# Side-chain edits to a minibinder against CheX

The target was the bacterial chemotaxis protein CheX.

Target sequence: MNPPPEITASDIIEAITAATHDVFSTMLGLQIEPRGGATEDDSPAAPTSGLIALIGLAGPWTGTGSVSASGDFACRMASALLMAPCDALNENVLDAIGEIANMVIGNVKTSLEDKVGPMGLSTPTVIYGHDFQTRSARIHRWTVVPFVCCSGPVSETLYVQMCLAPNREPGQGNVRAGLQMPQVLTA

Starting binder sequence: MSERKEKLEEILKELFGPDADVDVYISDSLSEEDSRILAEYDGGDDAAIIAAILDYIIEPVEN

All complexes were modeled, and every binding outcome is a prediction rather than a measurement.

## Round 1: aspartate 28 to glutamate

The Glu28 variant was predicted to bind on par with the running best, the starting design, and was not kept. Asp28, in a binder loop, had only grazed target Thr123, and the longer glutamate found no steady partner.

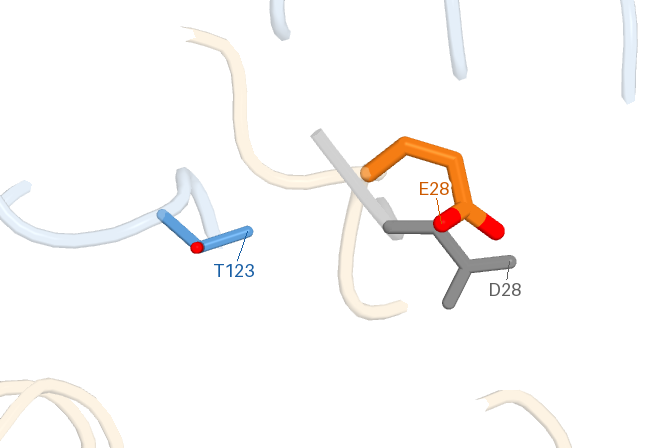
Aspartate 28 to glutamate near target Thr123, with the old side chain gray, the new one orange and target residues blue. These views use one predicted model apiece and draw its polar contacts as dashes; the text follows the consensus of the predictions, so the two can differ.

## Round 2: alanine 47 to valine, tyrosine 56 to methionine

Carrying both edits, the binder improved in predicted binding and became the running best. Position 47, in its third helix, made no steady contact either way. On its second strand, Met56 retained tyrosine's packing against target Pro44, Ile52, Leu54 and Trp142, gave up the contacts with Ser66, including a hydrogen bond, and reached Thr134. A flexible side chain may fit this largely nonpolar pocket better than a rigid ring.

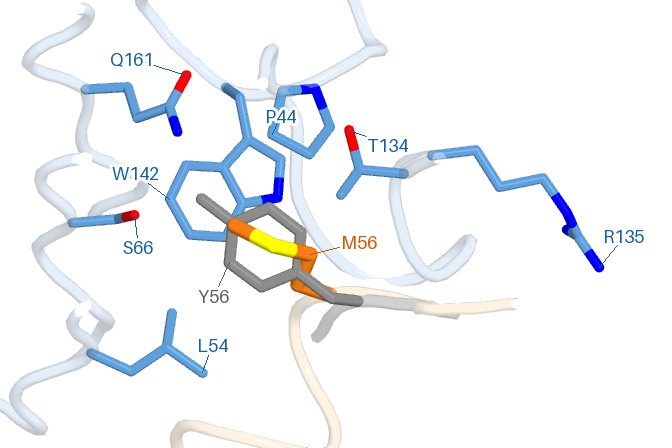
Tyrosine 56 to methionine among target Pro44, Leu54, Ser66, Thr134 and Trp142.

## Round 3: aspartate 21 to lysine, leucine 38 to valine

Modeled binding deteriorated sharply after these edits, which were dropped. Lys21 kept the binder loop's backbone hydrogen bond to target His130 but lost aspartate's side-chain contacts there. In the second helix, Val38 traded target Ser122 for Ala58. Binder Phe16, Val22 and Ile26 also lost packing, suggesting a wider loosening that could not be assigned to either edit.

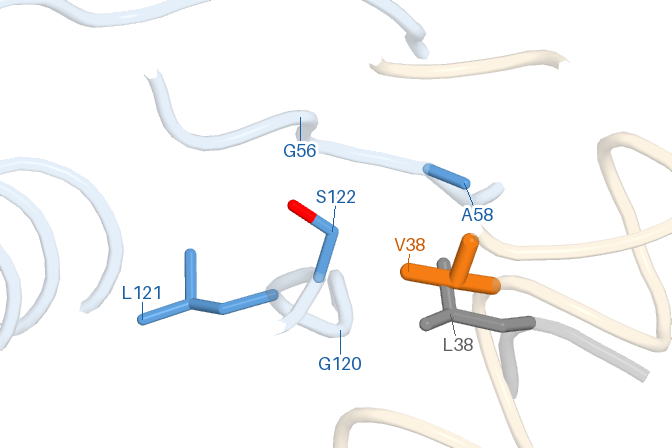
Leucine 38 to valine beside target Ala58, Gly120, Leu121 and Ser122.

## Round 4: aspartate 21 to serine, serine 27 to asparagine, isoleucine 57 to leucine

These edits probably left predicted binding just as tight, and were not kept. Ser21 still packed against target His130 without the side-chain hydrogen bond, while Asn27 added a bond to the backbone of target Asp95. Leu57 reproduced isoleucine's contacts with target Arg135, Ser136 and Ala137. All three retained their backbone pairing, which may explain the tolerance.

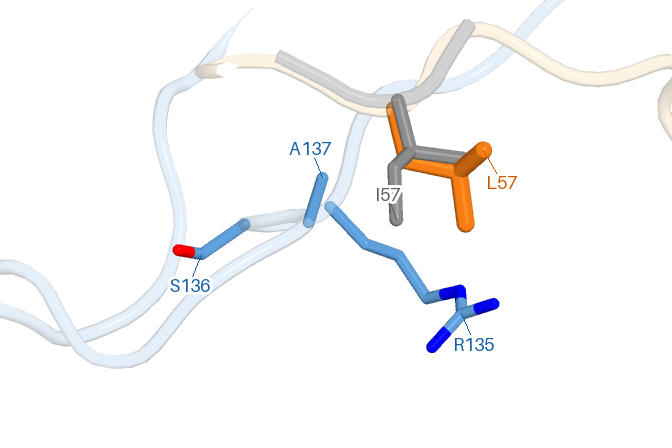
Isoleucine 57 to leucine along target Arg135, Ser136 and Ala137.

## Round 5: leucine 30 to tyrosine, aspartate 55 to glutamine, isoleucine 58 to glutamate

The prediction was that these edits greatly weakened binding, so they were discarded. The pose shifted, and although Tyr30 packed against target Thr123, neither Gln55 nor Glu58 held a steady contact. Asp55 had hydrogen-bonded to target Thr64, Ala137, His140 and Trp142, and Ile58 had rested on target Ile52, Ile127 and Phe132. Placing a charge on that hydrophobic patch was plausibly costly, though this edit was not isolated.

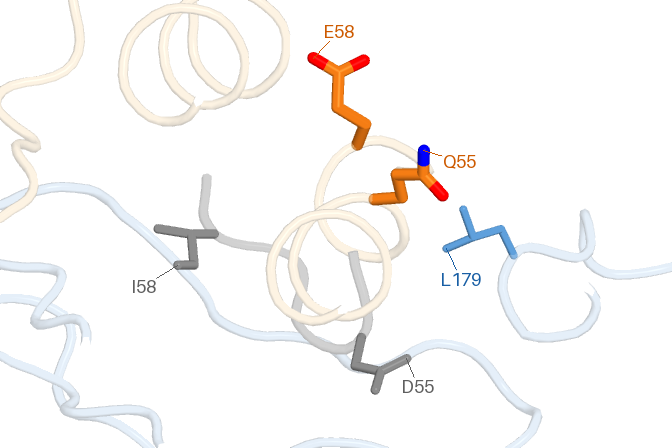
Aspartate 55 to glutamine and isoleucine 58 to glutamate, with target Leu179 drawn and the old binder laid onto the new pose.

## Round 6: arginine 4 to asparagine, valine 47 to alanine

This variant was computed to bind about as tightly as the running best and was set aside. Neither position touched the target steadily before or after. Since restoring Ala47 had no evident cost, Met56 was the likelier source of the gain in round 2.

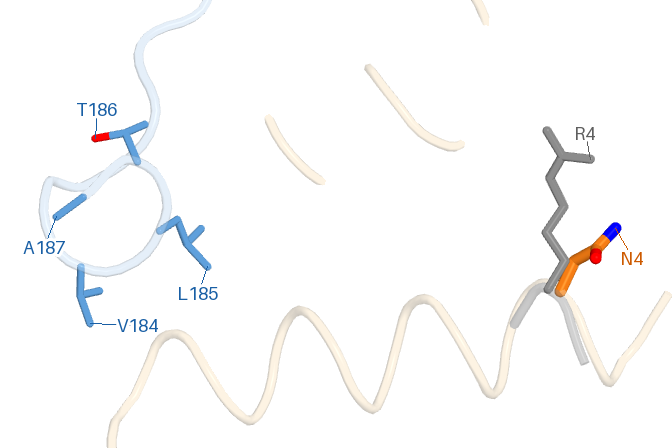
Arginine 4 to asparagine, shown with target Val184, Leu185, Thr186 and Ala187.

## Round 7: tyrosine 25 to isoleucine, aspartate 45 to tyrosine, isoleucine 58 to phenylalanine

The triple variant was expected to bind far more weakly than the running best and was dropped. It could not be placed reliably, leaving its contacts unknown. Tyr25, on the binder's first strand, had packed against target Glu91, Leu94 and Asp95 and hydrogen-bonded to Asp95, while Asp45 had bonded to target Thr123. Losing these polar contacts or crowding the Ile58 site could each have contributed.

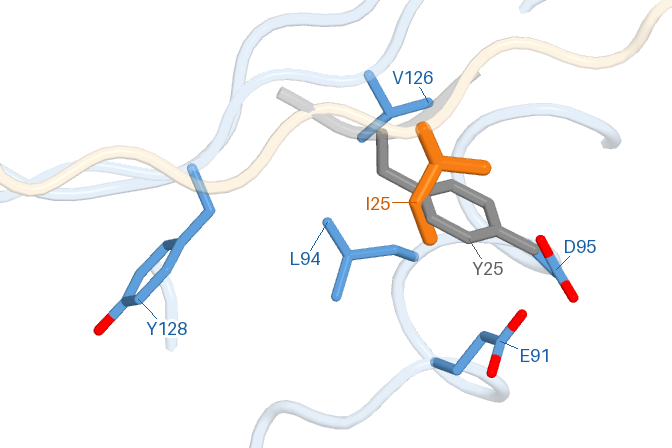
Tyrosine 25 to isoleucine near target Glu91, Leu94, Asp95, Val126 and Tyr128.

## Round 8: leucine 38 to serine, isoleucine 49 to glutamine, glutamate 59 to glutamine

With these edits, the binder was severely impaired in predicted binding, and none was kept. Ser38 lost leucine's packing on target Gly120 through Ser122, and nearby binder Asp34 lost its bond to target Leu121. Neutral Gln59 gave up the salt bridge to target Arg135 and the side-chain bond to Gln133. A new bond from Gln49 to the backbone of target Thr123 apparently did not compensate.

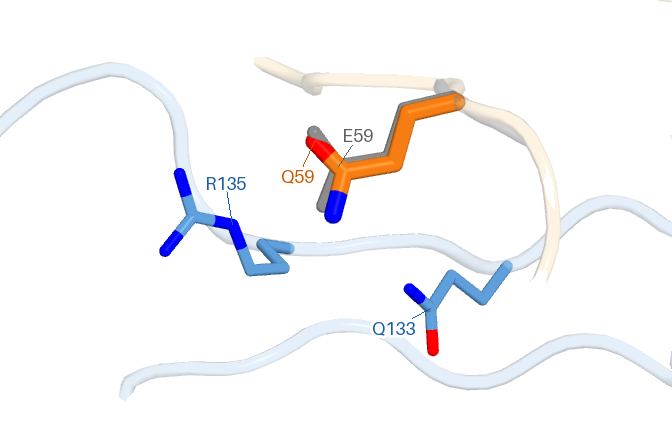
Glutamate 59 to glutamine beside target Gln133 and Arg135.

## Round 9: valine 47 to isoleucine, leucine 54 to alanine, valine 61 to alanine

Modeled binding remained comparable after these edits, and the running best stood. Ile47 made no steady contact, and position 54 stayed marginal. Near the binder's end, Ala61 lost packing on target Thr48 and Gln133 but held the backbone bond to Asp131, which may have mattered more.

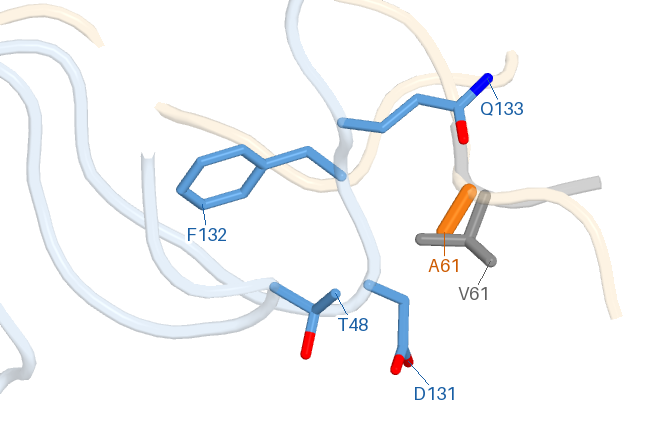
Valine 61 to alanine near target Thr48, Asp131, Phe132 and Gln133.

## Round 10: aspartate 23 to tryptophan, valine 61 to phenylalanine

This pair probably left the binder holding less tightly, by prediction, and was discarded. Trp23 kept its contacts with target Tyr128 and added Asn90, Glu91 and Leu94, but binder Val22 lost its packing on target Tyr128 and Phe132. Phe61 lost target Thr48. The large rings may have disturbed the neighboring strand contacts.

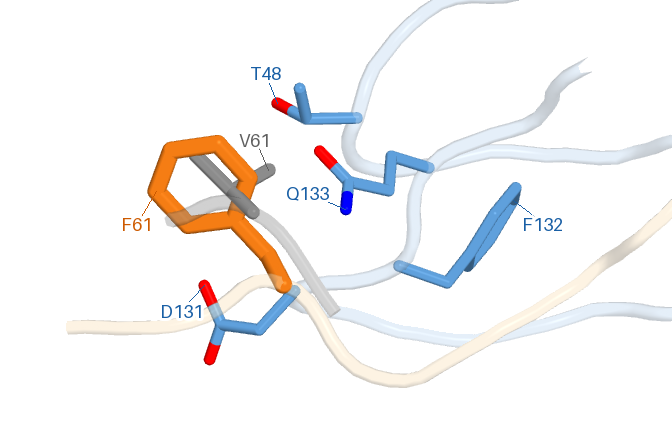
Valine 61 to phenylalanine near target Thr48, Asp131, Phe132 and Gln133.

## Round 11: phenylalanine 16 to isoleucine

The models suggested that Ile16 strengthened binding, and it entered the running best. Both residues packed from the binder's first helix against target Ile127. After the edit, binder Ile53 also reached Ile127, and binder Tyr41 reached target Pro170. The smaller side chain may have let the binder settle more closely.

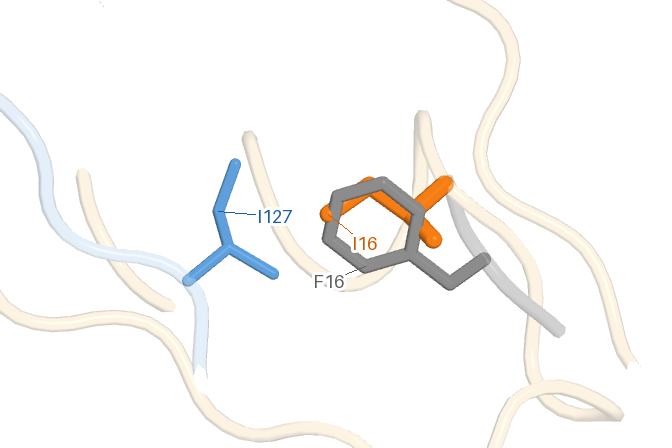
Phenylalanine 16 to isoleucine against target Ile127.

## Round 12: valine 61 to alanine

The Ala61 variant was computed to bind about as tightly as the running best and was not adopted. It lost target Thr48 but retained Asp131 and Phe132, including the backbone bond to Asp131. Tested alone, valine's extra bulk thus appeared dispensable.

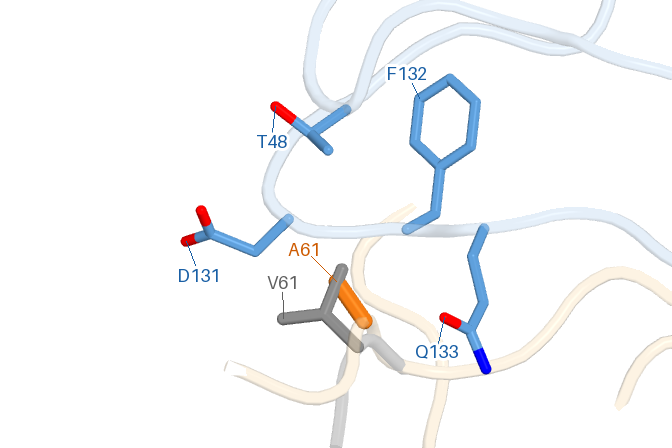
Valine 61 to alanine beside target Thr48, Asp131, Phe132 and Gln133.

## Round 13: aspartate 23 to glutamate, glutamate 40 to valine

This variant was expected to bind much more weakly than the running best and was dropped. No dependable pose emerged. Asp23 had paired with target Tyr128, whereas Glu40 had only brushed target Gly171 and Asn174. These contacts did not explain so large a loss.

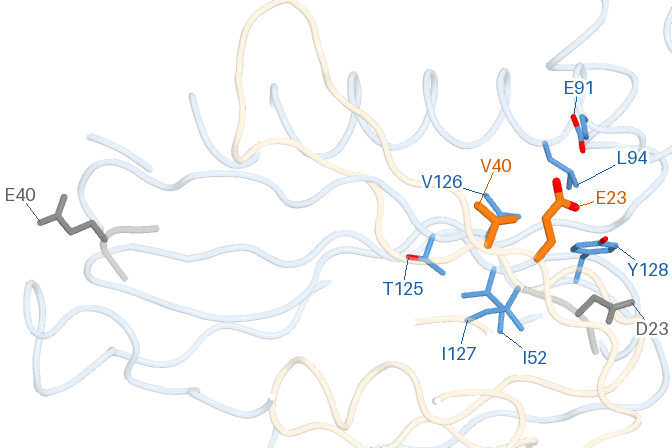
Aspartate 23 to glutamate and glutamate 40 to valine, laid onto the earlier design's pose, with target Glu91, Leu94, Ile127 and Tyr128.

## Round 14: leucine 15 to isoleucine, aspartate 42 to alanine, alanine 51 to glutamine

Carrying these edits, the binder improved in predicted binding and became the running best. Ile15 lost a faint contact with target Val184, and Ala42 only grazed target Ala58, where aspartate had packed. Gln51, in the third helix, packed on target Met181, whereas alanine had touched Arg176. Glutamine's reach or the removal of a charge beside Ala58 may have helped, but the edits were not separated.

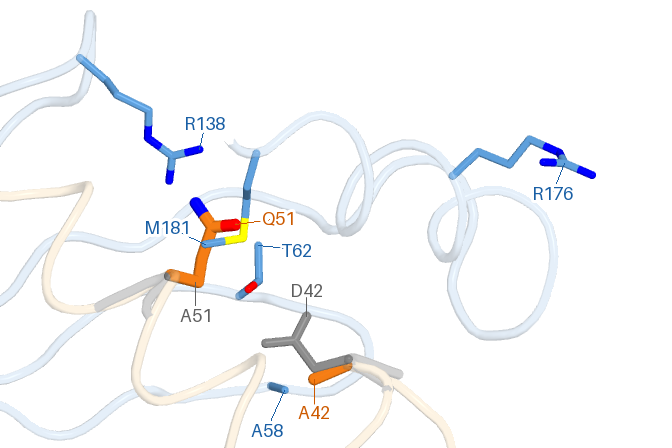
Alanine 51 to glutamine and aspartate 42 to alanine near target Ala58, Arg176 and Met181.

## Round 15: aspartate 45 to histidine, glutamate 59 to leucine

Modeled binding deteriorated after these edits, which were not kept. His45 preserved the hydrogen bonds to target Thr123 and added packing on Ser122. Leu59 retained only the backbone bond to target Gln133. As in round 8, the salt bridge to target Arg135 disappeared, making the loss of Glu59 the likelier cause.

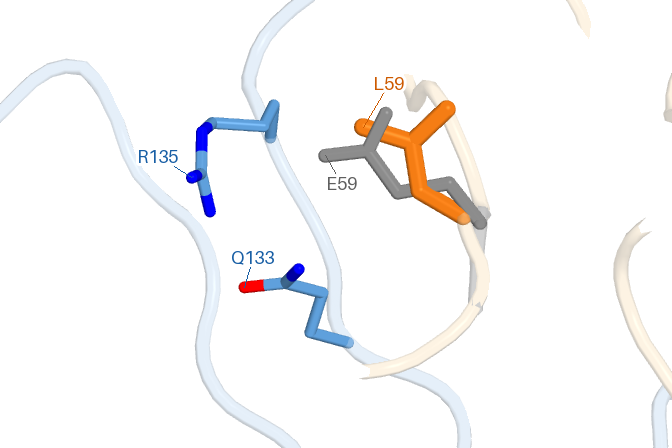
Glutamate 59 to leucine beside target Gln133 and Arg135.

## Round 16: serine 29 to leucine

Leu29 probably left the binder holding more tightly, according to the model, and was kept. Serine, in the loop after the first strand, had scarcely reached target Thr123. Leucine packed against target Glu99, Asn102 and Pro124, and binder Ile49 gained packing on Thr123. The larger nonpolar side chain presumably covered previously unused surface.

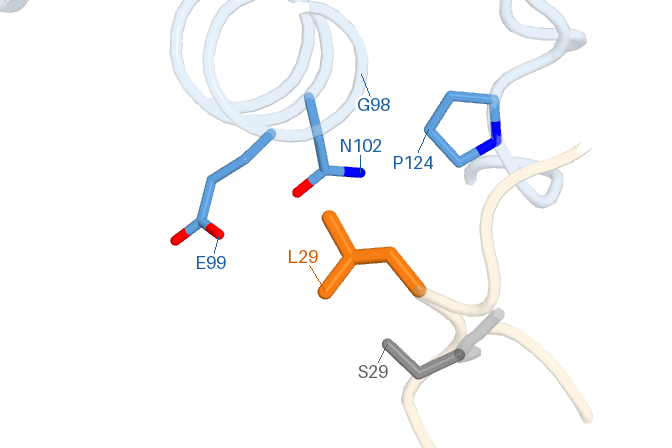
Serine 29 to leucine against target Gly98, Glu99, Asn102 and Pro124.

## Final design

The round 16 design was the best overall, with a confidently modeled interface and far stronger predicted binding than the start. It carried Ile15, Ile16, Leu29, Ala42, Val47, Gln51 and Met56.

Final binder sequence: MSERKEKLEEILKEIIGPDADVDVYISDLLSEEDSRILAEYAGGDDVAIIQAILDMIIEPVEN

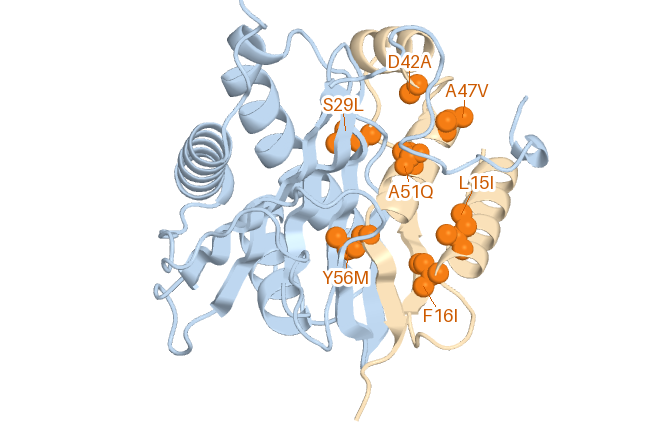
The final complex, with the target pale blue, the binder pale orange and side chains that differ from the start as orange spheres.

## What the target wants from a binder

The predictions favored backbone pairing along two stretches of CheX: binder positions 21 to 27 with target Pro124 through His130, and positions 55 to 61 with target Asp131 through Ala137. They favored aliphatic packing from binder Ile16 and Ile58 on target Ile127, Met56 beside target Leu54 and Trp142, Leu38 on target Gly120 through Ser122, and Leu29 against target Pro124. The best designs also kept polar anchors: Tyr25 to target Asp95, Asp45 to target Thr123, Asp55 to target Thr64, and Glu59 to target Arg135.

Binder positions 4, 28 and 47 appeared tolerant, as did alanine at 61. The predictions disfavored variants that neutralized Glu59, shortened Leu38, replaced Asp23, or put a charge or ring at 58, although each of these edits was tested only alongside others.